# Reshaping a minibinder for DprA, swap by swap

DprA is a bacterial DNA-processing protein involved in natural transformation. The site considered here combines an exposed strand edge, a largely hydrophobic stretch at the start of the chain, and helices that mix nonpolar side chains with arginines.

Target sequence: MDIPLLRPKVSVVGTRKPTEAGIQETQAIVSMLVDENVTVVSGLAMGIDTIAHRTTITQGGLTVAVLGTPLNMQYPKSNYNLQNEIAAGHLLVSQFPTGYPINKGNFVRRNRTMALISNATVIVEAGEGSGTIHQGWEALRLGRPLFVCRPAAEARPAWLKEMVQYGARILTDYQDILNEIPLGIKLVDIFVEPAS

Starting binder, 82 residues: MRYLQFEFNGSDDDDEGVLYAIQRIDSDEEYEEALRALLELVLEFLEEYGISSPEITLTADDGETETYSFTRDELKEFLAEN

All structures and effects on binding described here are a prediction model's educated guesses, and none has been measured.

The starting binder's second strand pairs with the target's, with backbone hydrogen bonds running from binder Tyr20 and Ile22 to target Ser94 and Leu92. Its first helix reaches from target Met1, Ile3, Leu5 and Leu6 across to Arg112, Thr113, Leu116 and Ile117. Each mutant is built on and compared with the baseline, meaning the best design so far. Swaps are always made in the binder.

## Tyrosine in place of Leu19 and of Glu44

Should these swaps be adopted, the target is predicted to be held more weakly. In the baseline, Leu19 on the pairing strand rests against target Val93, while Glu44 on the first helix forms a salt bridge with target Arg144. The tyrosines add bulk and remove that charge pair, but the mutant cannot be placed reliably, and either swap could be responsible.

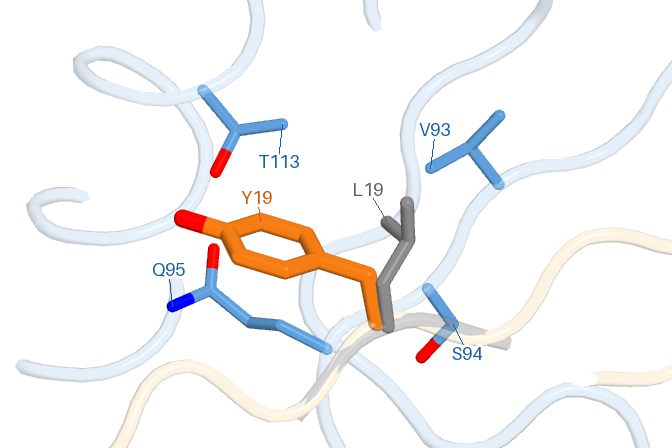
Tyrosine in place of Leu19 near target Val93 and Gln95, with the old side chain gray, the new one orange and target residues blue. Only one of the repeated predictions is pictured each time, with dashes for its possible hydrogen bonds; the text follows the consensus of the predictions, so the two can differ.

## Methionine in place of Gln23

Given this swap, the model expects essentially unaltered binding. On the pairing strand, Gln23 touches target Met1, whereas methionine reaches target Ile3 and Leu91. Those neighbours suit a nonpolar side chain, but binder Val18 loses touch with target Gln95, perhaps offsetting any gain. The baseline stays.

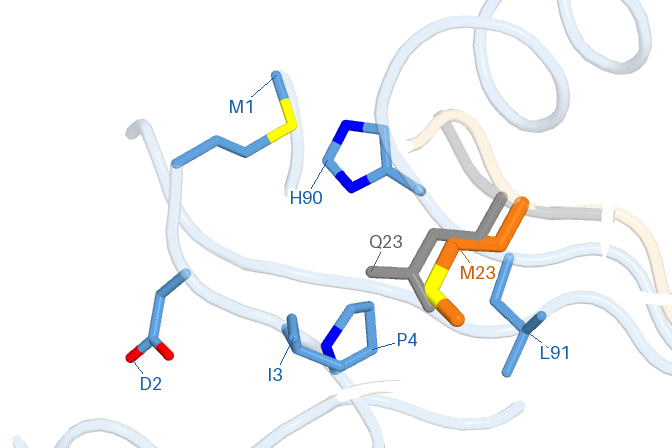
Methionine in place of Gln23, with target Met1, Ile3 and Leu91.

## Lysine in place of Tyr20, threonine of Asp26, leucine of Phe45, asparagine of Tyr49

This mutant's predicted affinity is lower than the baseline's. Binder Tyr20 originally lies against target Leu71 and the stretch from Ser94 to Pro97. On the helix, Phe45 covers target Thr113 and Leu116, and Tyr49 meets target Arg112; loop residue Asp26 only grazes target Met1. No dependable bound arrangement emerges for the mutant, plausibly because so much aromatic surface disappears at once.

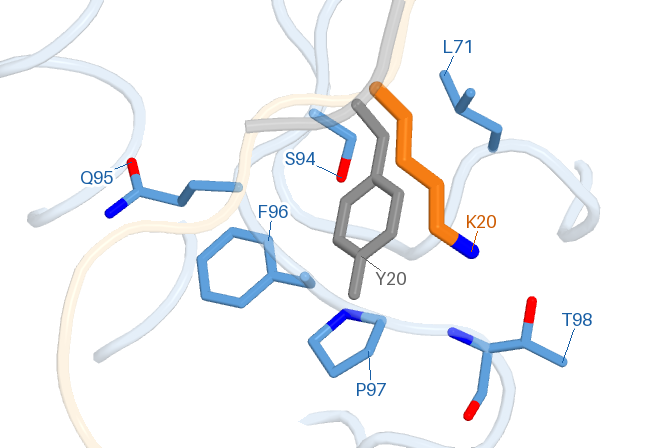
Lysine in place of Tyr20, overlaid on the earlier design's pose beside target Leu71, Phe96 and Pro97.

## Phenylalanine in place of Gln23, alanine of Glu33, valine of Phe45, arginine of Glu48

Here is the deal with this mutant: it is expected to bind worse. The swaps alter side chains that touch target Met1, Leu6, Thr113 and Leu116, and the new complex is too uncertain to read. Reversing the charge of Glu48, which pairs with target Arg112 and Arg141, might cause repulsion, though the other swaps could matter as much.

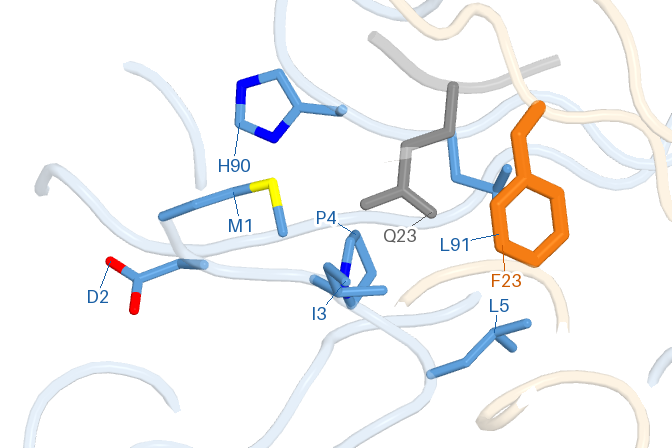
Phenylalanine in place of Gln23, near target Met1, Ile3 and Leu91.

## Serine in place of Glu16, threonine of Val18, leucine of Ala34, glutamate of Ala37

With these swaps adopted, the modelled hold on the target weakens. Beforehand, binder Glu16 brushes target Arg109 and binder Val18 meets target Gln95. The helix alanines face hydrophobic target residues, Ala34 against Ile3 and Ala37 against Leu5 and Leu6. Added bulk and charge may fit poorly there, although the model offers no trustworthy placement to check.

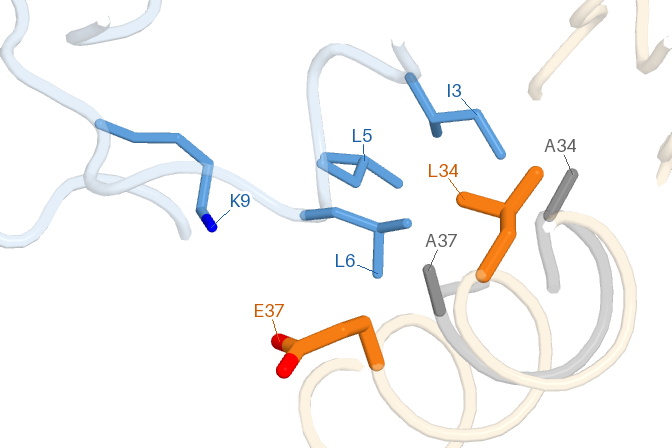
Glutamate in place of Ala37 and leucine in place of Ala34, with target Ile3, Leu5 and Leu6.

## Tyrosine in place of Phe45

Given this single swap, the model expects diminished binding. The Phe45 ring sits against target Thr113 and Leu116, and adding a hydroxyl leaves the binder without a convincing docked position. One possibility is that, in this baseline, the hydroxyl finds neither room nor a hydrogen-bond partner.

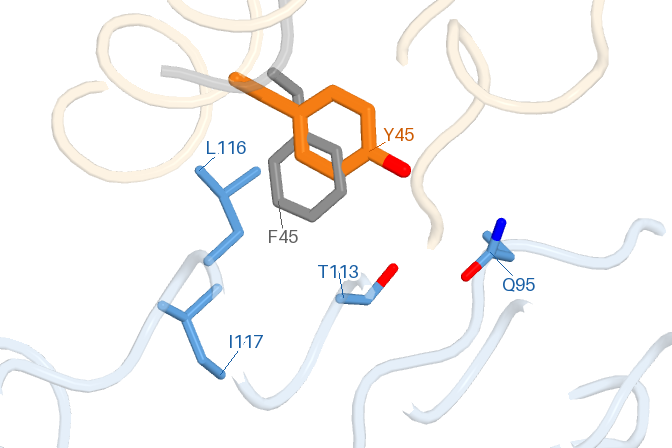
Tyrosine in place of Phe45, among target Gln95, Thr113 and Leu116.

## Isoleucine in place of Asp15 and of Gln23, histidine of Phe45, aspartate of Glu48

Against the baseline, computed affinity is similar. Loop position 15 gives up its salt bridge to target Arg109, while Ile23 finds target Ile3 and Leu91. His45 hydrogen-bonds to target Thr113, and Asp48 preserves the bridges to target Arg112 and Arg141. Binder Ala34 and Ala37 slip off target Ile3 and Leu6, respectively. Gains and losses seem to balance, and the starting design remains the baseline.

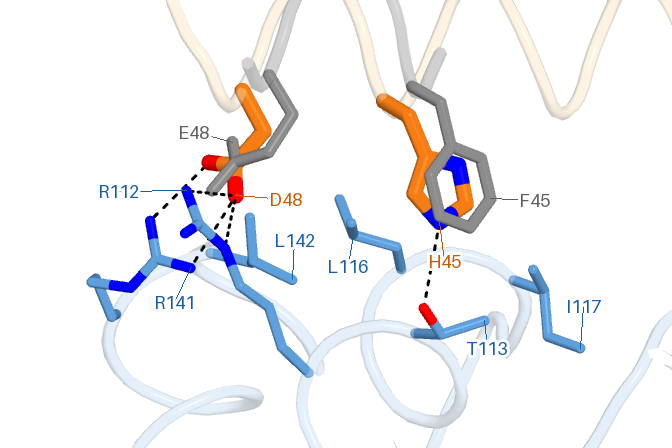
Aspartate in place of Glu48 and histidine in place of Phe45, with target Arg112, Thr113 and Arg141.

## Methionine in place of Phe8, arginine of Glu30

The upshot for this pair is better predicted binding. Arg30, on the first helix, keeps glutamate's hydrogen bond to the backbone of target Met1, adds a salt bridge with target Asp2 and leans on target Ile3. Binder Glu33 meanwhile lets go of target Leu6. Position 8, in the first strand, has no lasting target contact either way, so complementing Asp2 is the likelier explanation, though it is not tested alone. Both swaps enter the baseline.

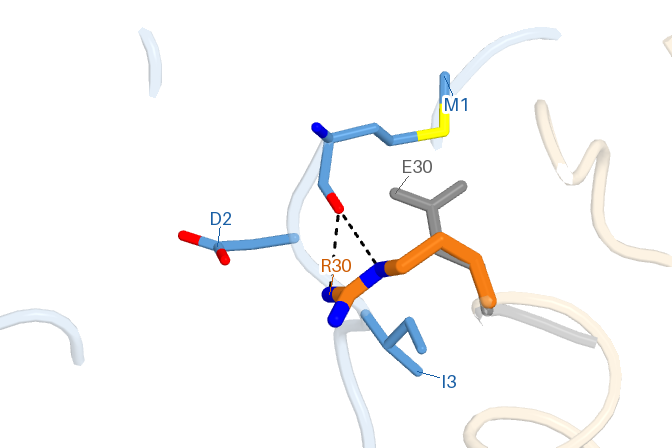
Arginine in place of Glu30, beside target Met1, Asp2 and Ile3.

## Methionine in place of Asp15, isoleucine of Ala37, phenylalanine of Leu79, tyrosine of Asn82

Should this set be adopted, a weaker grip is predicted. The binder shifts, and position 37 leaves target Leu5 and Leu6 for Leu62 and Leu91, suggesting that isoleucine does not fit where alanine does. Met15 reaches target Tyr100 and Arg109, and hydrogen bonds form to the target backbone at Ala87 and His90, but other contacts with target Met1, Ala88 and Gln95 go. Binder positions 79 and 82 stay off the interface.

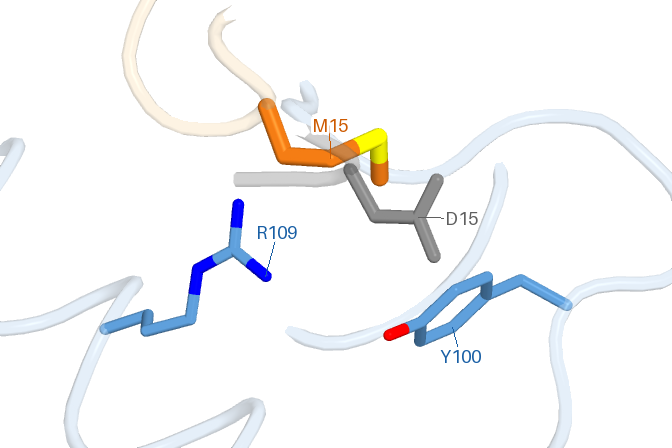
Methionine in place of Asp15, with target Tyr100 and Arg109.

## Aspartate in place of Glu16, lysine of Glu48

Given these swaps, expected binding is about unchanged. Asp16 turns a simple contact with target Arg109 into a salt bridge. Lys48 forfeits the bridges to target Arg112 and Arg141 but pairs with target Glu138, whose charge opposes having glutamate nearby. This mixed patch can apparently offer a partner to either charge. Neither swap is kept.

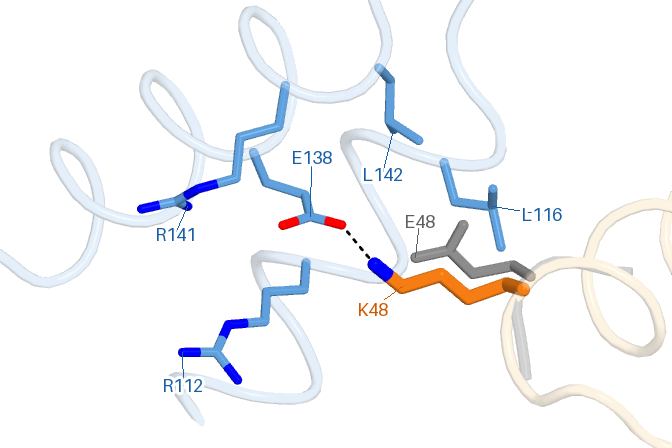
Lysine in place of Glu48, near target Arg112, Glu138 and Arg141.

## Aspartate in place of Ala37

Predicted affinity for this mutant falls far below the baseline's. Alanine's methyl group nestles against target Leu5 and Leu6; with aspartate, no credible complex forms in the model. Burying a charge against leucines is costly, and aspartate is also a poor helix former. Together with the glutamate and isoleucine mutants, this suggests a spot for something both small and nonpolar.

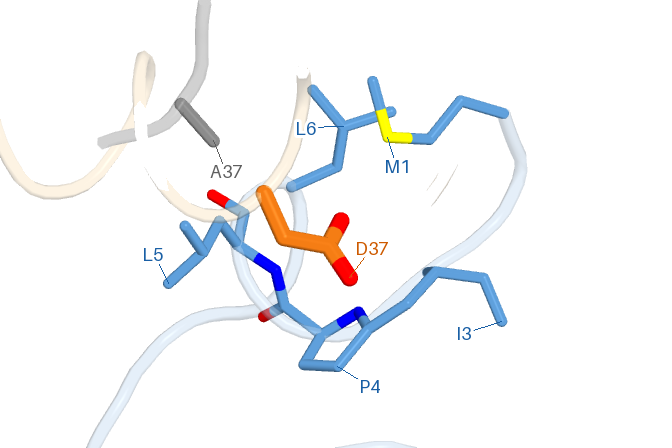
Aspartate in place of Ala37, with target Leu5 and Leu6.

## Tyrosine in place of Val18

Here is how this one fares: it is modelled to bind better. On the pairing strand, valine touches target Gln95, while the longer tyrosine reaches target Pro97. Aromatic rings often stack well on proline, which may explain the gain even though binder Asp26 loses contact with target Met1. Tyr18 joins the baseline.

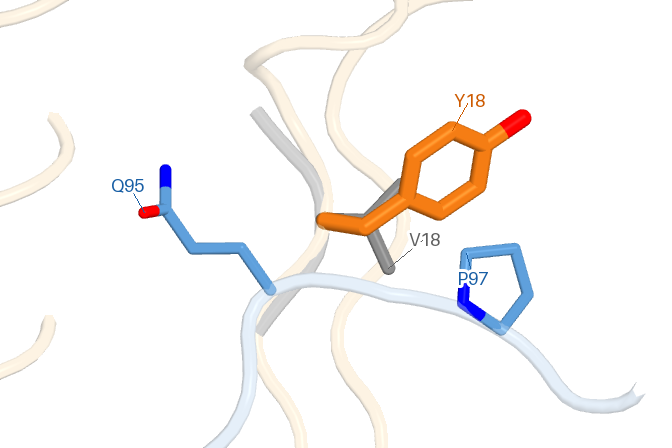
Tyrosine in place of Val18, beside target Gln95 and Pro97.

## Glutamate in place of Asp15, isoleucine of Leu38, tryptophan of Phe45, phenylalanine of Tyr49

If these swaps are adopted, the target is predicted to be held far more weakly. Glu15 gains a salt bridge with target Arg109, and Phe49 stays on target Arg112. Phe45, which by now rests on target Gln95, becomes a tryptophan that also covers Thr113 and Leu116. The visible loss is at helix position 38, where isoleucine scarcely reaches target Leu5, a residue that leucine lies against. These contacts do not explain so large a drop.

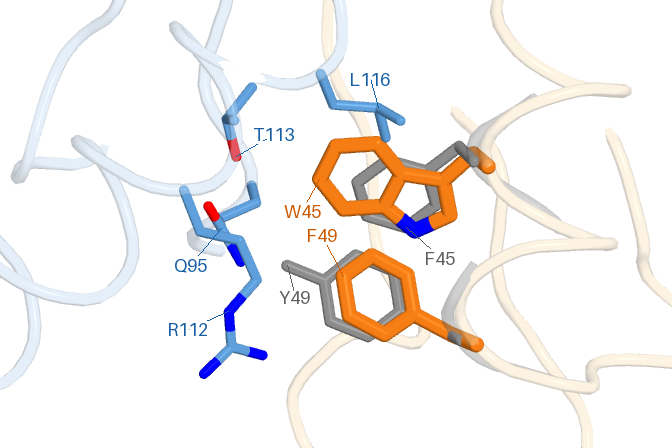
Tryptophan in place of Phe45 and phenylalanine in place of Tyr49, with target Gln95, Arg112, Thr113 and Leu116.

## Glutamate in place of Asp15, leucine of Glu44, tyrosine of Phe45, asparagine of Ser69

Given this combination, the model expects improved binding. Glu15 retains a backbone hydrogen bond with target Arg109, adding a salt bridge to it and a hydrogen bond to target Tyr100. Leu44 trades the bridge with target Arg144 for hydrophobic contact with Leu116. Tyr45 hydrogen-bonds to target Gln95, and binder Tyr49 now does so to target Thr113. Position 69, in the fourth strand, makes no stable contact.

Tyr45 alone is unfavorable in the starting design, but here its hydroxyl may be satisfied, or the other swaps may outweigh its cost. All four are carried forward.

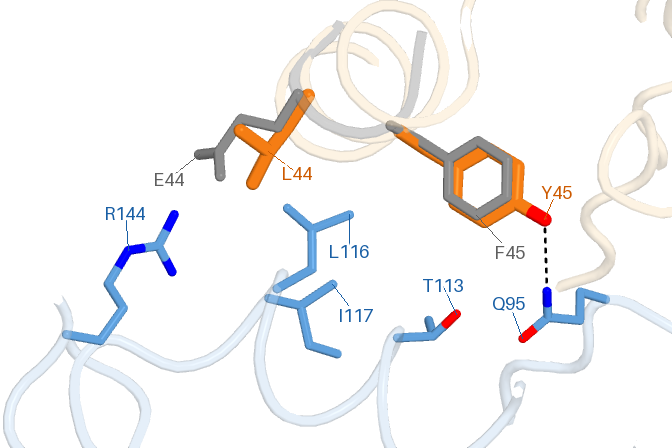
Tyrosine in place of Phe45 and leucine in place of Glu44, with target Gln95, Leu116 and Arg144.

## Leucine in place of Ile22, valine of Arg72

Computed affinity comes out close to the baseline's. Leu22 loses isoleucine's packing against target Leu71 and Leu92 but keeps the backbone hydrogen bond to Leu92, hinting that strand pairing matters more here than exact side-chain shape. Position 72, on the second helix, lies outside the interface. The baseline is unchanged.

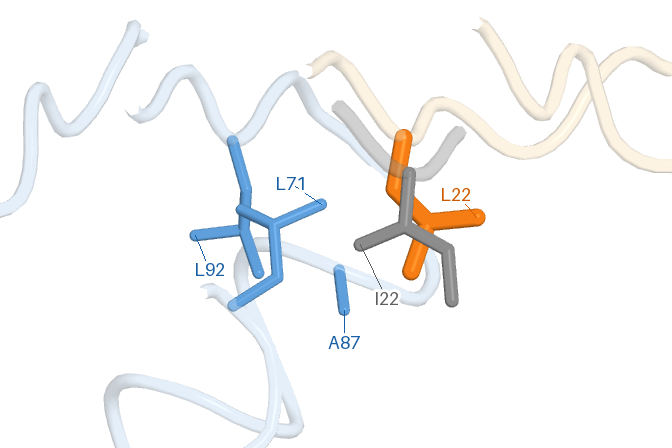
Leucine in place of Ile22, near target Leu71, Ala87 and Leu92.

## Histidine in place of Met1, valine of Ile25

The verdict on this mutant is better predicted binding. Neither the binder's first residue nor strand position 25 steadily touches the target, before or after. Elsewhere, binder Glu16 gains a hydrogen bond to target Gln95, and binder Tyr18 spreads onto target Gln95 and Phe96. In exchange, Glu15 loses its bridge to target Arg109, and Tyr20 its packing against target Ser94 and Gln95. The effect seems indirect, with no clear cause in the contacts. Both swaps are kept.

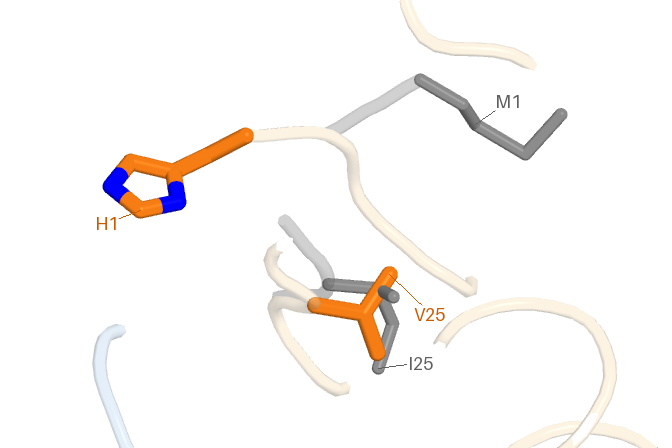
Histidine in place of binder Met1 and valine in place of Ile25, with the old binder overlaid on the new pose.

## Arginine in place of Glu16, asparagine of Asp26, leucine of Arg30, methionine of Glu33

Should these be adopted, the modelled hold becomes much weaker. Arg16 abandons target Gln95 and Arg109, whose positive charge it now shares. Asn26 and Leu30 lose the hydrogen bonds to target Met1's backbone, and the salt bridge to target Asp2 disappears. Met33 adds contact with target Met1, Leu6 and Phe191, apparently too little to replace those polar links.

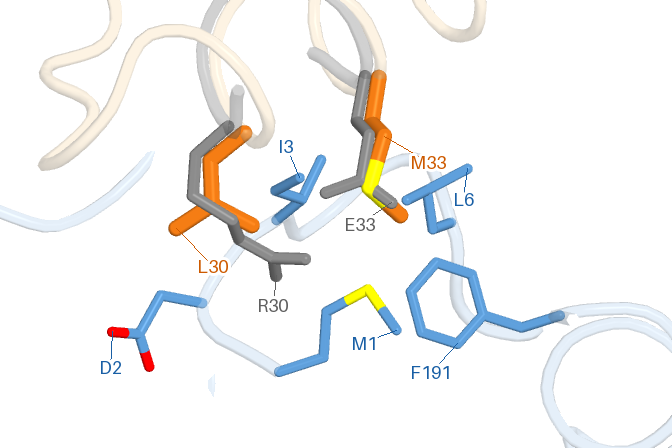
Methionine in place of Glu33 and leucine in place of Arg30, with target Met1, Asp2, Ile3 and Leu6.

## Glutamine in place of Leu19, valine of Ala34, isoleucine of Leu41, phenylalanine of Leu44

Given these swaps, the model expects greatly diminished binding. In the baseline, Leu19 covers target Val93 and Gln95, Ala34 meets target Ile3, Leu41 spans target Leu5 and Ile117, and Leu44 touches target Leu116. The mutant's position is unresolved. Making one residue polar while reshaping the others probably disrupts this hydrophobic layer, but no single swap can be blamed.

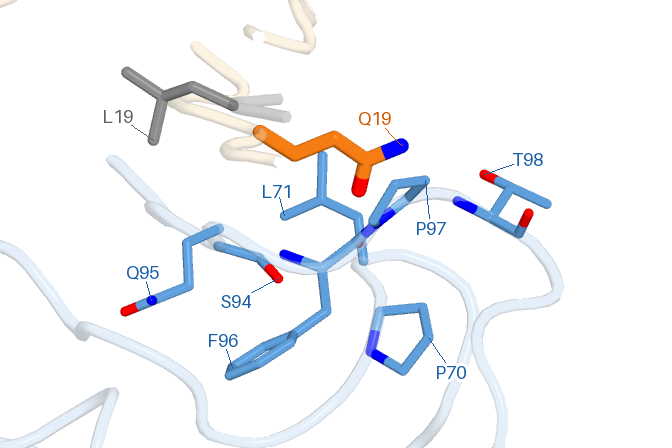
Glutamine in place of Leu19, with target Leu71, Ser94, Gln95 and Phe96.

## The resulting design

The best design overall is the mutant that introduces His1 and Val25. It also inherits Met8, Glu15, Tyr18, Arg30, Leu44, Tyr45 and Asn69. Its predicted binding is far better than the starting design's, and its interface is modelled with confidence.

Final sequence: HRYLQFEMNGSDDDEEGYLYAIQRVDSDERYEEALRALLELVLLYLEEYGISSPEITLTADDGETETYNFTRDELKEFLAEN

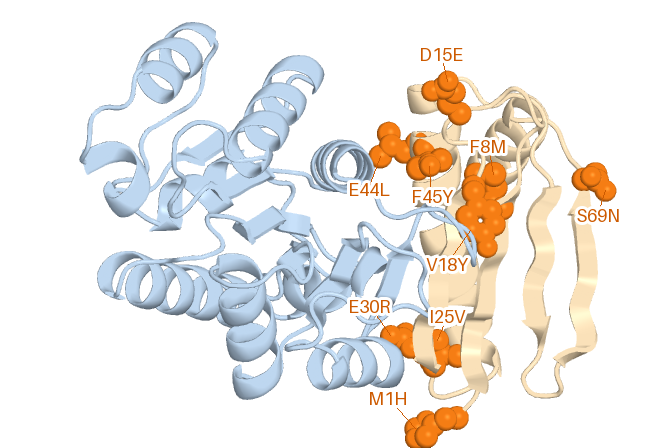
The whole final complex, with the target pale blue, the binder pale orange and side chains that differ from the start as orange spheres.

## What DprA wants from a binder

The predictions favor a strand whose backbone at positions 20 and 22 pairs with target Ser94 and Leu92, with nonpolar Leu19 over target Val93. Tyrosine at 18, reaching target Pro97, is the only gain traced to a single swap.

Along the helix, they favor small residues at 34 and 37 and leucines at 38, 41 and 44, facing target Ile3, Leu5, Leu6, Leu116 and Ile117. Tyrosines at 45 and 49 suit the more polar surface around target Gln95 and Thr113, although the value of Tyr45 depends on its surroundings.

At the edges, the favored designs put acidic residues at 15 and 16 near target Arg109, and arginine at 30 beside target Asp2. Positions 23 and 48 appear more forgiving.

The clearest thing to avoid is an acidic side chain at 37. On the less direct evidence of combined swaps, the predictions also discourage bulk at 34 or 37, disturbing the leucine layer, removing several aromatic rings together, and stripping away the polar links at both ends of the interface.